Designing an antibody against a fibronectin type-III domain

The target is a fibronectin type-III domain-containing protein from Bacilli, and the sequence used may be just one domain of it. The site covers several beta strands and their neighbouring loops. The binder is an antibody Fv.

Target sequence: MLKLHPNAPQKPAIPTNLTGTTTVTQANLTWDDAAGATNYSIYRDGEKVGDSAIASYKDTNLTADTEYSYQVTATNESGESDKSTELKLKTSAGSGK

Starting design: VH: DVQLQESGPGLVKPSQSLSLTCSVTGYSDDNIYIWNWIRQFPGNKLEWMGYISPKGSTEYNPSLKNRVSITRDTSKNQFFLKLNSVTAEDTARYYCTRTVNQETYWGQGTLVTVSA VL: DIVMTQSQKFMSTSVGDRVSITCKASQNIGSFLAWYQQKPGQSPKLLIYSVSNRFTGVPDRFTGSGSGTDFTLTINNMKSEDLADYFCQQTSSLPQTFGAGTKLELK

This is the structural model for those sequences.
Amino acid sequence: MLKLHPNAPQKPAIPTNLTGTTTVTQANLTWDDAAGATNYSIYRDGEKVGDSAIASYKDTNLTADTEYSYQVTATNESGESDKSTELKLKTSAGSGK
Amino acid sequence: DVQLQESGPGLVKPSQSLSLTCSVTGYSDDNIYIWNWIRQFPGNKLEWMGYISPKGSTEYNPSLKNRVSITRDTSKNQFFLKLNSVTAEDTARYYCTRTVNQETYWGQGTLVTVSA
Amino acid sequence: DIVMTQSQKFMSTSVGDRVSITCKASQNIGSFLAWYQQKPGQSPKLLIYSVSNRFTGVPDRFTGSGSGTDFTLTINNMKSEDLADYFCQQTSSLPQTFGAGTKLELK
Repeated sequence: MLKLHPNAPQKPAIPTNLTGTTTVTQANLTWDDAAGATNYSIYRDGEKVGDSAIASYKDTNLTADTEYSYQVTATNESGESDKSTELKLKTSAGSGK
Repeated sequence: DVQLQESGPGLVKPSQSLSLTCSVTGYSDDNIYIWNWIRQFPGNKLEWMGYISPKGSTEYNPSLKNRVSITRDTSKNQFFLKLNSVTAEDTARYYCTRTVNQETYWGQGTLVTVSA
Repeated sequence: DIVMTQSQKFMSTSVGDRVSITCKASQNIGSFLAWYQQKPGQSPKLLIYSVSNRFTGVPDRFTGSGSGTDFTLTINNMKSEDLADYFCQQTSSLPQTFGAGTKLELK
């Protein structure tokens, strides 16, 4: 699936189908490739936590038994898309610390 | 520890297809990794051949001109490379790799020689 | 395709030296730059990802720096086990591409 338009005046499409799973301290995210994207930015609770050149991301060092809200954007040379719909995930309870 | 191991025939005749398997052990499959095939030619030049994404989509190096396909069997933690219509220029050491968050683990590599 | 240029094909060095290996991208690649070490008969091993982050187990004498198009791998207090080929890689745009490598040799 080709999604690169290096000379296009448009920023990329908004990423869709953001999904994920969690462990006690990690969140594992995947989404569908966004047309025109050269990379993605990952936001947790409104704050950027990372970049990815692929449609997946592993967030680490999370607190057990805690809800987090994720959104992703796609970017290219023309700019950054709007944020995706919000995905809420809750980490697993710890072993009783 | 995660381990990747390439396997397949070490010798392939020109015009035939090269088929390799990458077997992965030592991790739980969280379905968030891309799996690449990368080859290293005599003289050490590295070439990215393509990857398969967590959702099963593929991206290939245009230099391979539709000769390449990458597939997977998630039930066995195996990934496959097929390269059609090989020539002596396809002689290289072939690696499979796993990537997320720019962290990449490499297999040991397997030498494939294309010769009559 | 993004061309990754390592202008130094060979570098002569001595144990204890500070060594800097450069890599230049033909266009802005952001932070999608990795460095690999490869010894004879071995697969490449990740040293640095995202320009400056050391991979697990990599000694702190290895540091990465740079931005945009110009990147540097620095080895402080070079050791004999550091004699190897070093490659940069970009993953900003497909196809992913590698530099041609820099070989460290003893003087």

Every structure and outcome here comes from computation, and no affinity has been measured. Binder residues are prefixed H: (heavy chain) or L: (light chain), target residues have no prefix, and numbering runs sequentially along each chain. Each step is made on, and compared with, the best design so far: the incumbent.

Step 1. H:Pro54→Arg/H:Lys55→Val renders the binder far less sticky toward the target in the prediction. In CDR-H2, the proline rests on Thr30, while the lysine lies against Thr30 and Trp31, hydrogen-bonds to the Asn17 backbone and forms a salt bridge with Asp32. The variant has no reliable pose. Valine cannot make the lysine's polar bonds, but replacing a rigid proline may also matter.

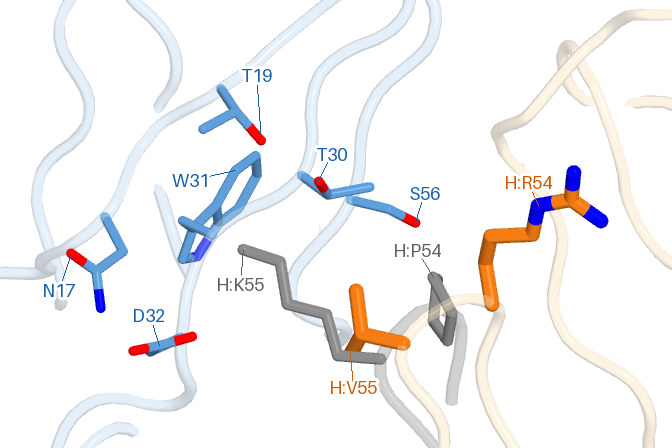
H:Pro54→Arg/H:Lys55→Val laid onto the incumbent's pose near Asn17, Thr30, Trp31 and Asp32, with old side chains gray, new ones orange and target residues blue. Each close-up shows one of several predicted models, with close polar atoms joined by dashes; the description keeps to bonds found in a majority of the models.

Step 2. H:Lys55→Arg is worth a look, because it greatly improves predicted binding. Arginine keeps the lysine's contacts and adds hydrogen bonds to Thr19 and to both the side chain and backbone of Thr30. Its broad guanidinium group probably suits this polar patch because it can serve several acceptors at once. This variant becomes the incumbent.

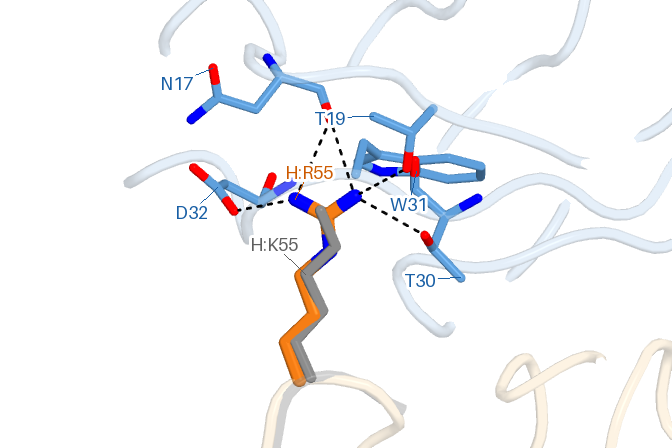
H:Lys55→Arg beside Asn17, Thr19, Thr30, Trp31 and Asp32.

Step 3. H:Glu59→Arg/L:Ser92→Asn renders the binder more potent at binding the target, as modelled. Neither residue at H:59 makes a lasting contact. In CDR-L3, the serine grazes Thr38, and asparagine also brushes Asn39. Elsewhere, H:Tyr33 loses a hydrogen bond to Lys58. These contacts do not explain the gain, and both substitutions are carried forward.

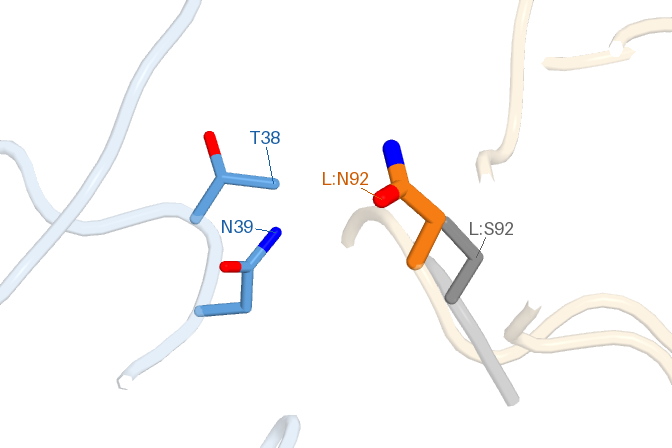
L:Ser92→Asn beside Thr38 and Asn39.

Step 4. The H:Asn101→Arg/L:Phe32→Met variant's predicted grip is far looser than before, and it finds no dependable pose. In the incumbent, the CDR-H3 asparagine sits against Tyr57 and Lys58 and hydrogen-bonds to the Lys58 backbone. The CDR-L1 phenylalanine covers Asn39, Asp51, Ser52 and Ala53. A positive charge beside Lys58 could be responsible, as could the loss of the flat ring.

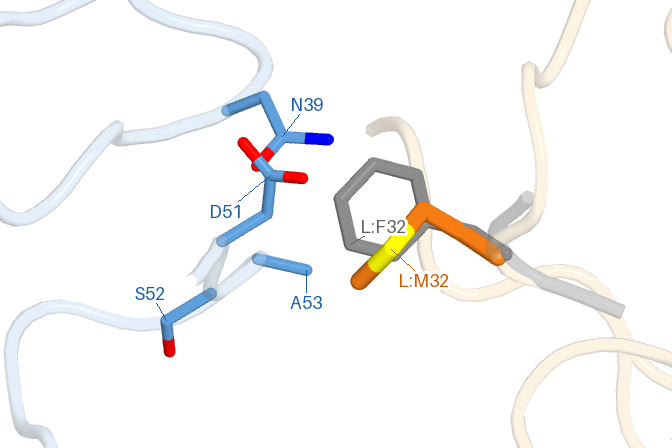
L:Phe32→Met beside Asn39, Asp51, Ser52 and Ala53.

Step 5. Swapping in L:Gly30→Thr/L:Ser31→Asn is expected to leave an about equally good binder. Position L:30 stays clear of the target, and L:31 only skims Asp51 with either side chain. This edge of CDR-L1 seems to tolerate modest polar changes. The incumbent stays.

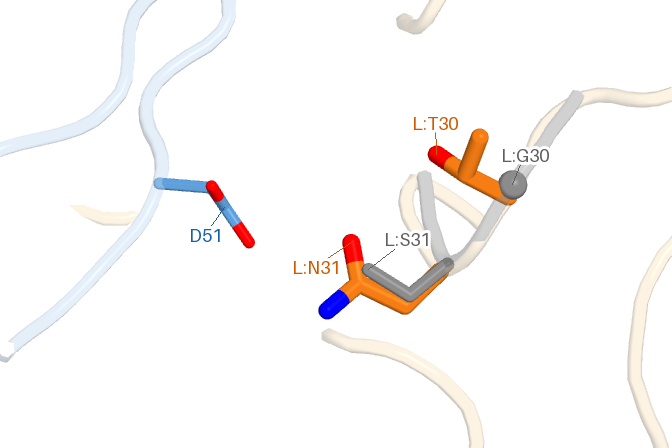
L:Gly30→Thr/L:Ser31→Asn near Asp51.

Step 6. H:Ile34→Leu/H:Tyr51→Leu/L:Ser93→Asp makes the modelled binder much less sticky, with no trustworthy pose. H:Ile34 and H:Tyr51 both press on the target's Ile54, a hydrophobic loop residue, while L:Ser93 hardly reaches Thr38. Leucines keep the greasy character, so shape may matter here, although the new charge cannot be ruled out.

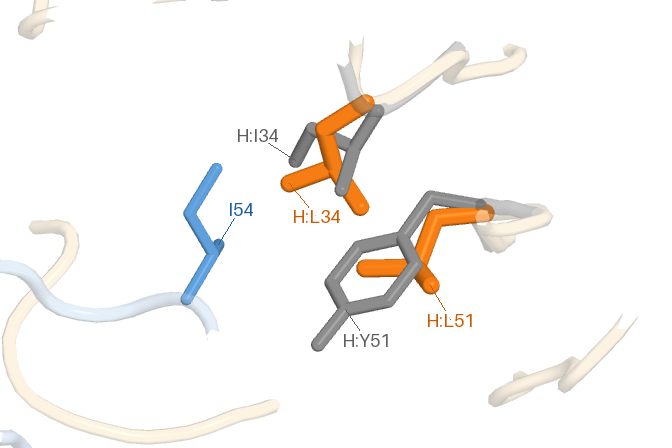
H:Ile34→Leu/H:Tyr51→Leu laid onto the incumbent's pose around Ile54.

Step 7. H:Ile32→Leu/H:Tyr33→His/H:Asn101→Leu deserves a look, because it sharply impairs computed binding. Leucine at H:32 keeps contact with Asn28 and Lys58 and the backbone hydrogen bond to Ser56, but shifts from Thr30 toward Leu29 and Ser56. H:His33 gives up a faint touch on Lys58, and H:Pro54 leaves Thr30. H:Leu101 still meets Tyr57 and Lys58, but its side chain cannot hydrogen-bond to the Lys58 backbone, which is one plausible cost.

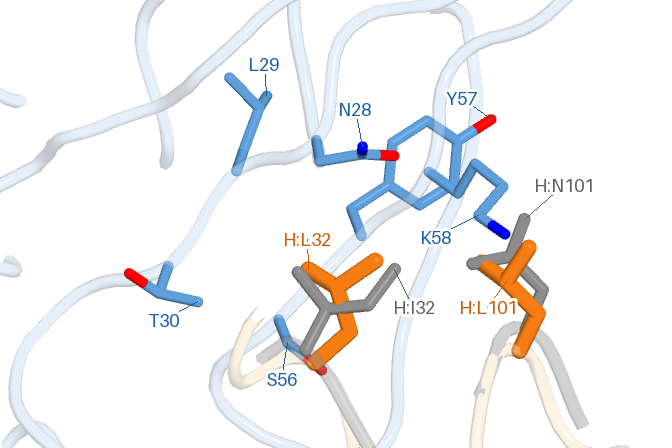
H:Ile32→Leu/H:Asn101→Leu beside Asn28, Leu29, Thr30, Ser56, Tyr57 and Lys58.

Step 8. H:Asp30→Gly/H:Ile34→Ser/L:Phe32→Val renders the binder far less potent in the model. Glycine forfeits the CDR-H1 aspartate's hydrogen bond to Asn28 and salt bridge with Lys58. Valine abandons the ring's broad footprint and just grazes Asn39, while H:Ser34 still contacts Ile54. The losses at H:30 and L:32 are the likelier causes.

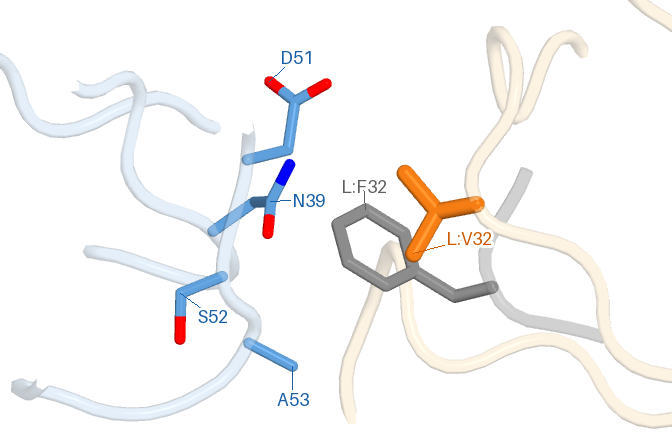
L:Phe32→Val beside Asn39, Asp51, Ser52 and Ala53.

Step 9. The H:Asp30→Ser/H:Tyr33→Val/H:Asn101→Ser variant's computed grip is much looser than before. All three original residues touch Lys58: the aspartate by a salt bridge, the tyrosine lightly, and the asparagine through the lysine's backbone. No convincing pose emerges, perhaps because the shorter, neutral replacements weaken that cluster together.

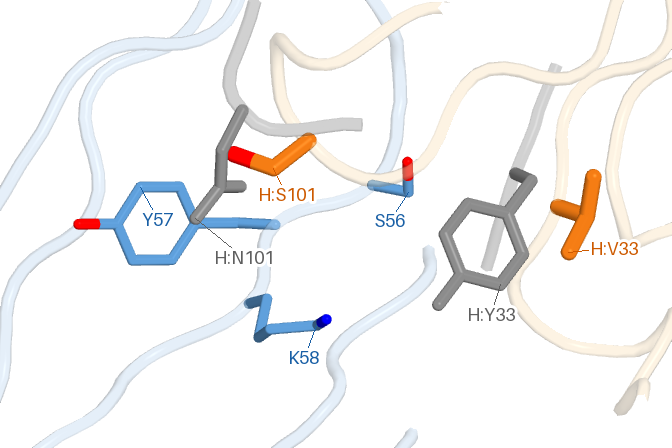
H:Tyr33→Val/H:Asn101→Ser near Ser56, Tyr57 and Lys58.

Step 10. Swapping in H:Trp35→Asp/L:Gly30→Arg/L:Thr91→Ser is predicted to leave a far weaker binder, without a settled pose. Only L:Thr91 touches the target beforehand, lightly at Ala53, so the contacts explain little. A tryptophan at the base of CDR-H1 may support the antibody's own fold, which a charged residue could disturb.

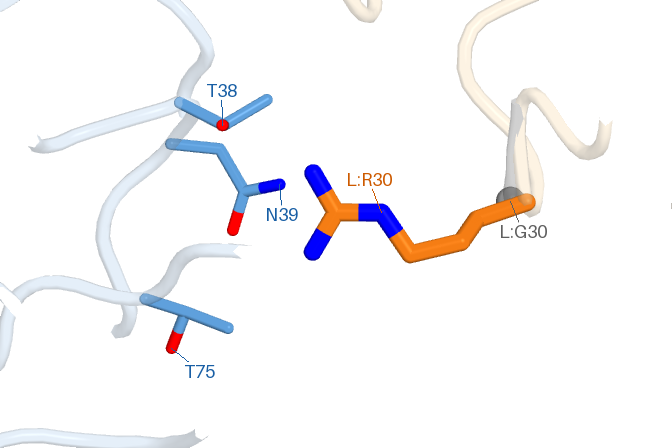
L:Gly30→Arg laid onto the incumbent's pose near Thr38, Asn39 and Thr75.

Step 11. L:Phe32→Leu renders the binder far less sticky, by prediction. Leucine loses Asp51, Ser52 and Ala53 and only brushes Asn39. Being hydrophobic is apparently not enough: this patch seems to need the reach and flat face of the ring. That also fits the methionine and valine variants.

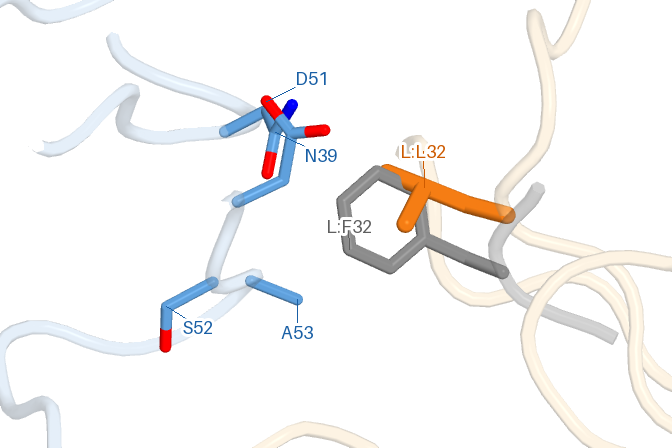
L:Phe32→Leu beside Asn39, Asp51, Ser52 and Ala53.

Step 12. H:Arg55→Gly merits attention, because it severely impairs predicted binding. Glycine makes no steady contact, so the Asp32 salt bridge, the hydrogen bonds to Asn17, Thr19 and Thr30, and the packing on Thr30 and Trp31 all go. Together with steps 1 and 2, this suggests a need for a long, positive hydrogen-bond donor.

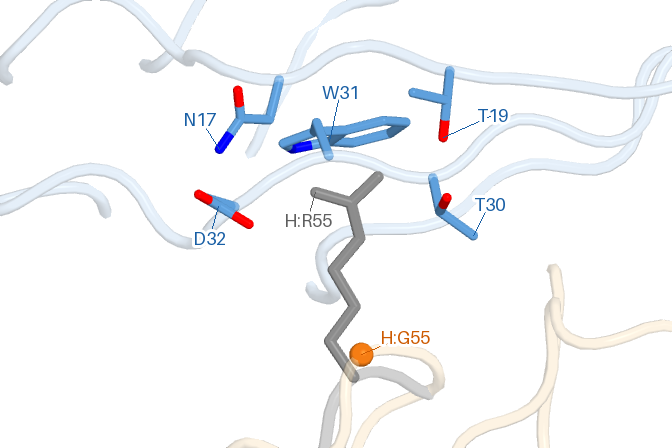
H:Arg55→Gly beside Asn17, Thr19, Thr30, Trp31 and Asp32.

Step 13. H:Tyr51→Val renders the binder much less potent in the calculation. The CDR-H2 tyrosine leans on Ile54, and with valine the complex cannot be placed with confidence. A large aromatic surface probably cradles Ile54 as a smaller aliphatic one cannot, which could also account for step 6.

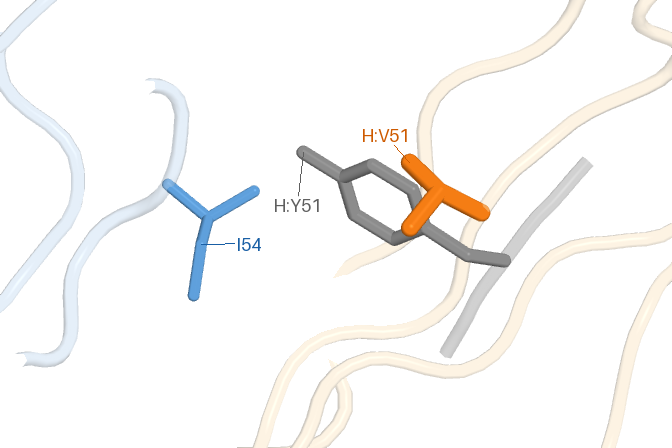
H:Tyr51→Val beside Ile54.

Step 14. The H:Ile32→Val variant's predicted grip is hardly tighter or looser than before. Valine loses packing on Thr30 and Lys58 but keeps Asn28 and the backbone hydrogen bond to Ser56. The lost contacts therefore seem to add little. The incumbent retains isoleucine.

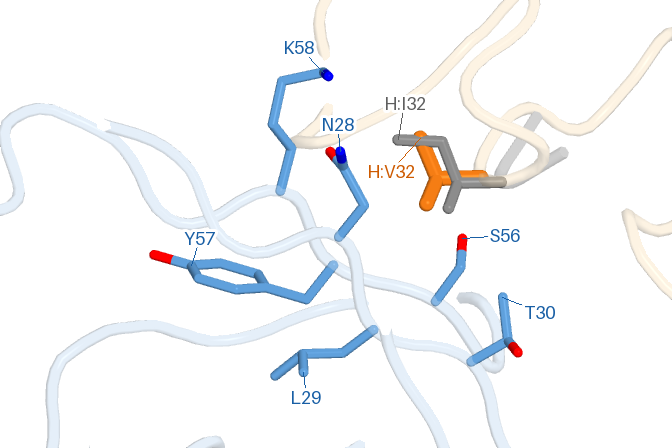
H:Ile32→Val beside Asn28, Thr30, Ser56 and Lys58.

Step 15. Swapping in H:Ile34→Ala/H:Val100→Asp/L:Phe55→His leaves a stronger predicted binder. In CDR-H3, aspartate trades valine's packing on Tyr57 for a salt bridge with Lys58, while H:Asp30 loses its own bridge to that lysine. Alanine still touches Ile54, and L:55 remains off the interface. H:Ser53 gains a hydrogen bond to Asp33, H:Ile32 settles against Ser56, and H:Pro54 moves from Thr30 to Ser56. The new charge pairing may help, as may a closer fit allowed by alanine, but neither is tested alone. All three substitutions enter the incumbent.

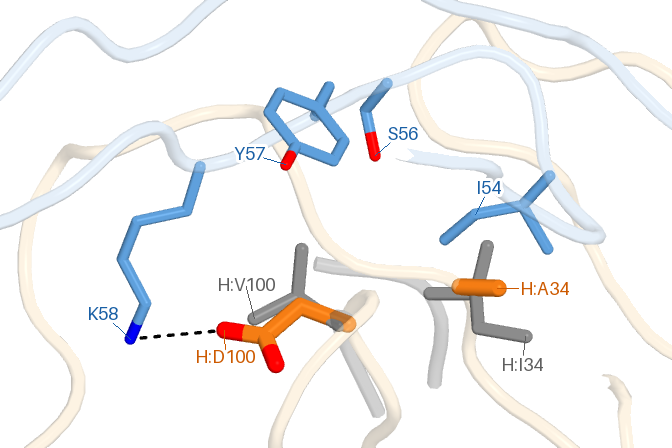
H:Ile34→Ala/H:Val100→Asp beside Ile54, Ser56, Tyr57 and Lys58.

Step 16. H:Asn31→Thr leaves the modelled binder about as sticky as before. Either side chain makes only glancing contact with Thr30, so this CDR-H1 position appears peripheral. The incumbent is unchanged.

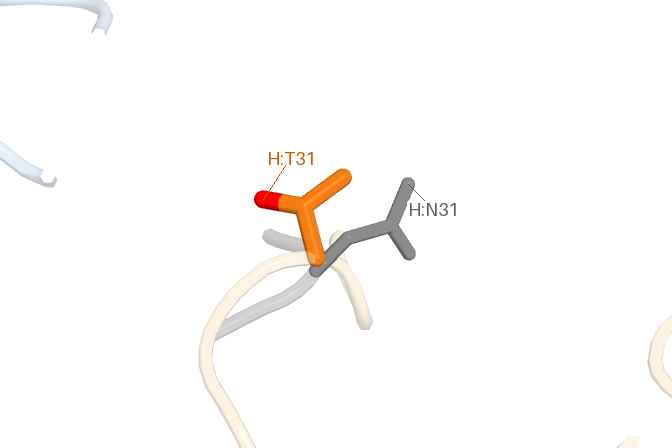
H:Asn31→Thr, with no target residue close enough to be drawn.

The best design overall is the one from step 15, carrying H:Ile34→Ala/H:Lys55→Arg/H:Glu59→Arg/H:Val100→Asp/L:Phe55→His/L:Ser92→Asn. It is predicted to bind far better than the start, with a confidently modelled interface. In it, H:Ser57 also hydrogen-bonds to Asp33, H:Gln102 to the Lys58 backbone, L:Ser31 to Asp51 and L:Asn92 to Asn39.

Final design: VH: DVQLQESGPGLVKPSQSLSLTCSVTGYSDDNIYAWNWIRQFPGNKLEWMGYISPRGSTRYNPSLKNRVSITRDTSKNQFFLKLNSVTAEDTARYYCTRTDNQETYWGQGTLVTVSA VL: DIVMTQSQKFMSTSVGDRVSITCKASQNIGSFLAWYQQKPGQSPKLLIYSVSNRHTGVPDRFTGSGSGTDFTLTINNMKSEDLADYFCQQTNSLPQTFGAGTKLELK

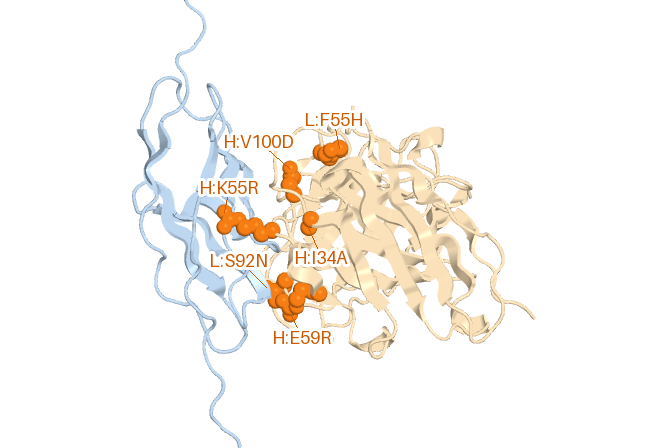
The whole final complex, with the target pale blue, the binder pale orange and side chains that differ from the start as orange spheres.

So what does this target want? The predictions most clearly favor arginine at H:55, facing Asp32 and the polar groups of Asn17, Thr19 and Thr30. They also favor aromatic rings at H:51, against Ile54, and at L:32, over Asn39 and Asp51 to Ala53. Avoid aliphatic replacements for either ring, and avoid stripping H:55 of its long, charged side chain.

Around Lys58, the predictions favor an acidic partner and hydrogen bonds to the target's backbone, supplied here by H:Asp100, H:Asn101 and H:Gln102. Keeping H:Asp30 and H:Asn101 looks prudent, though the evidence comes only from combined substitutions. There is more freedom elsewhere: H:34 can be as small as alanine, H:32 accepts isoleucine or valine, and H:31, L:30 and L:31 tolerate the small polar replacements tried.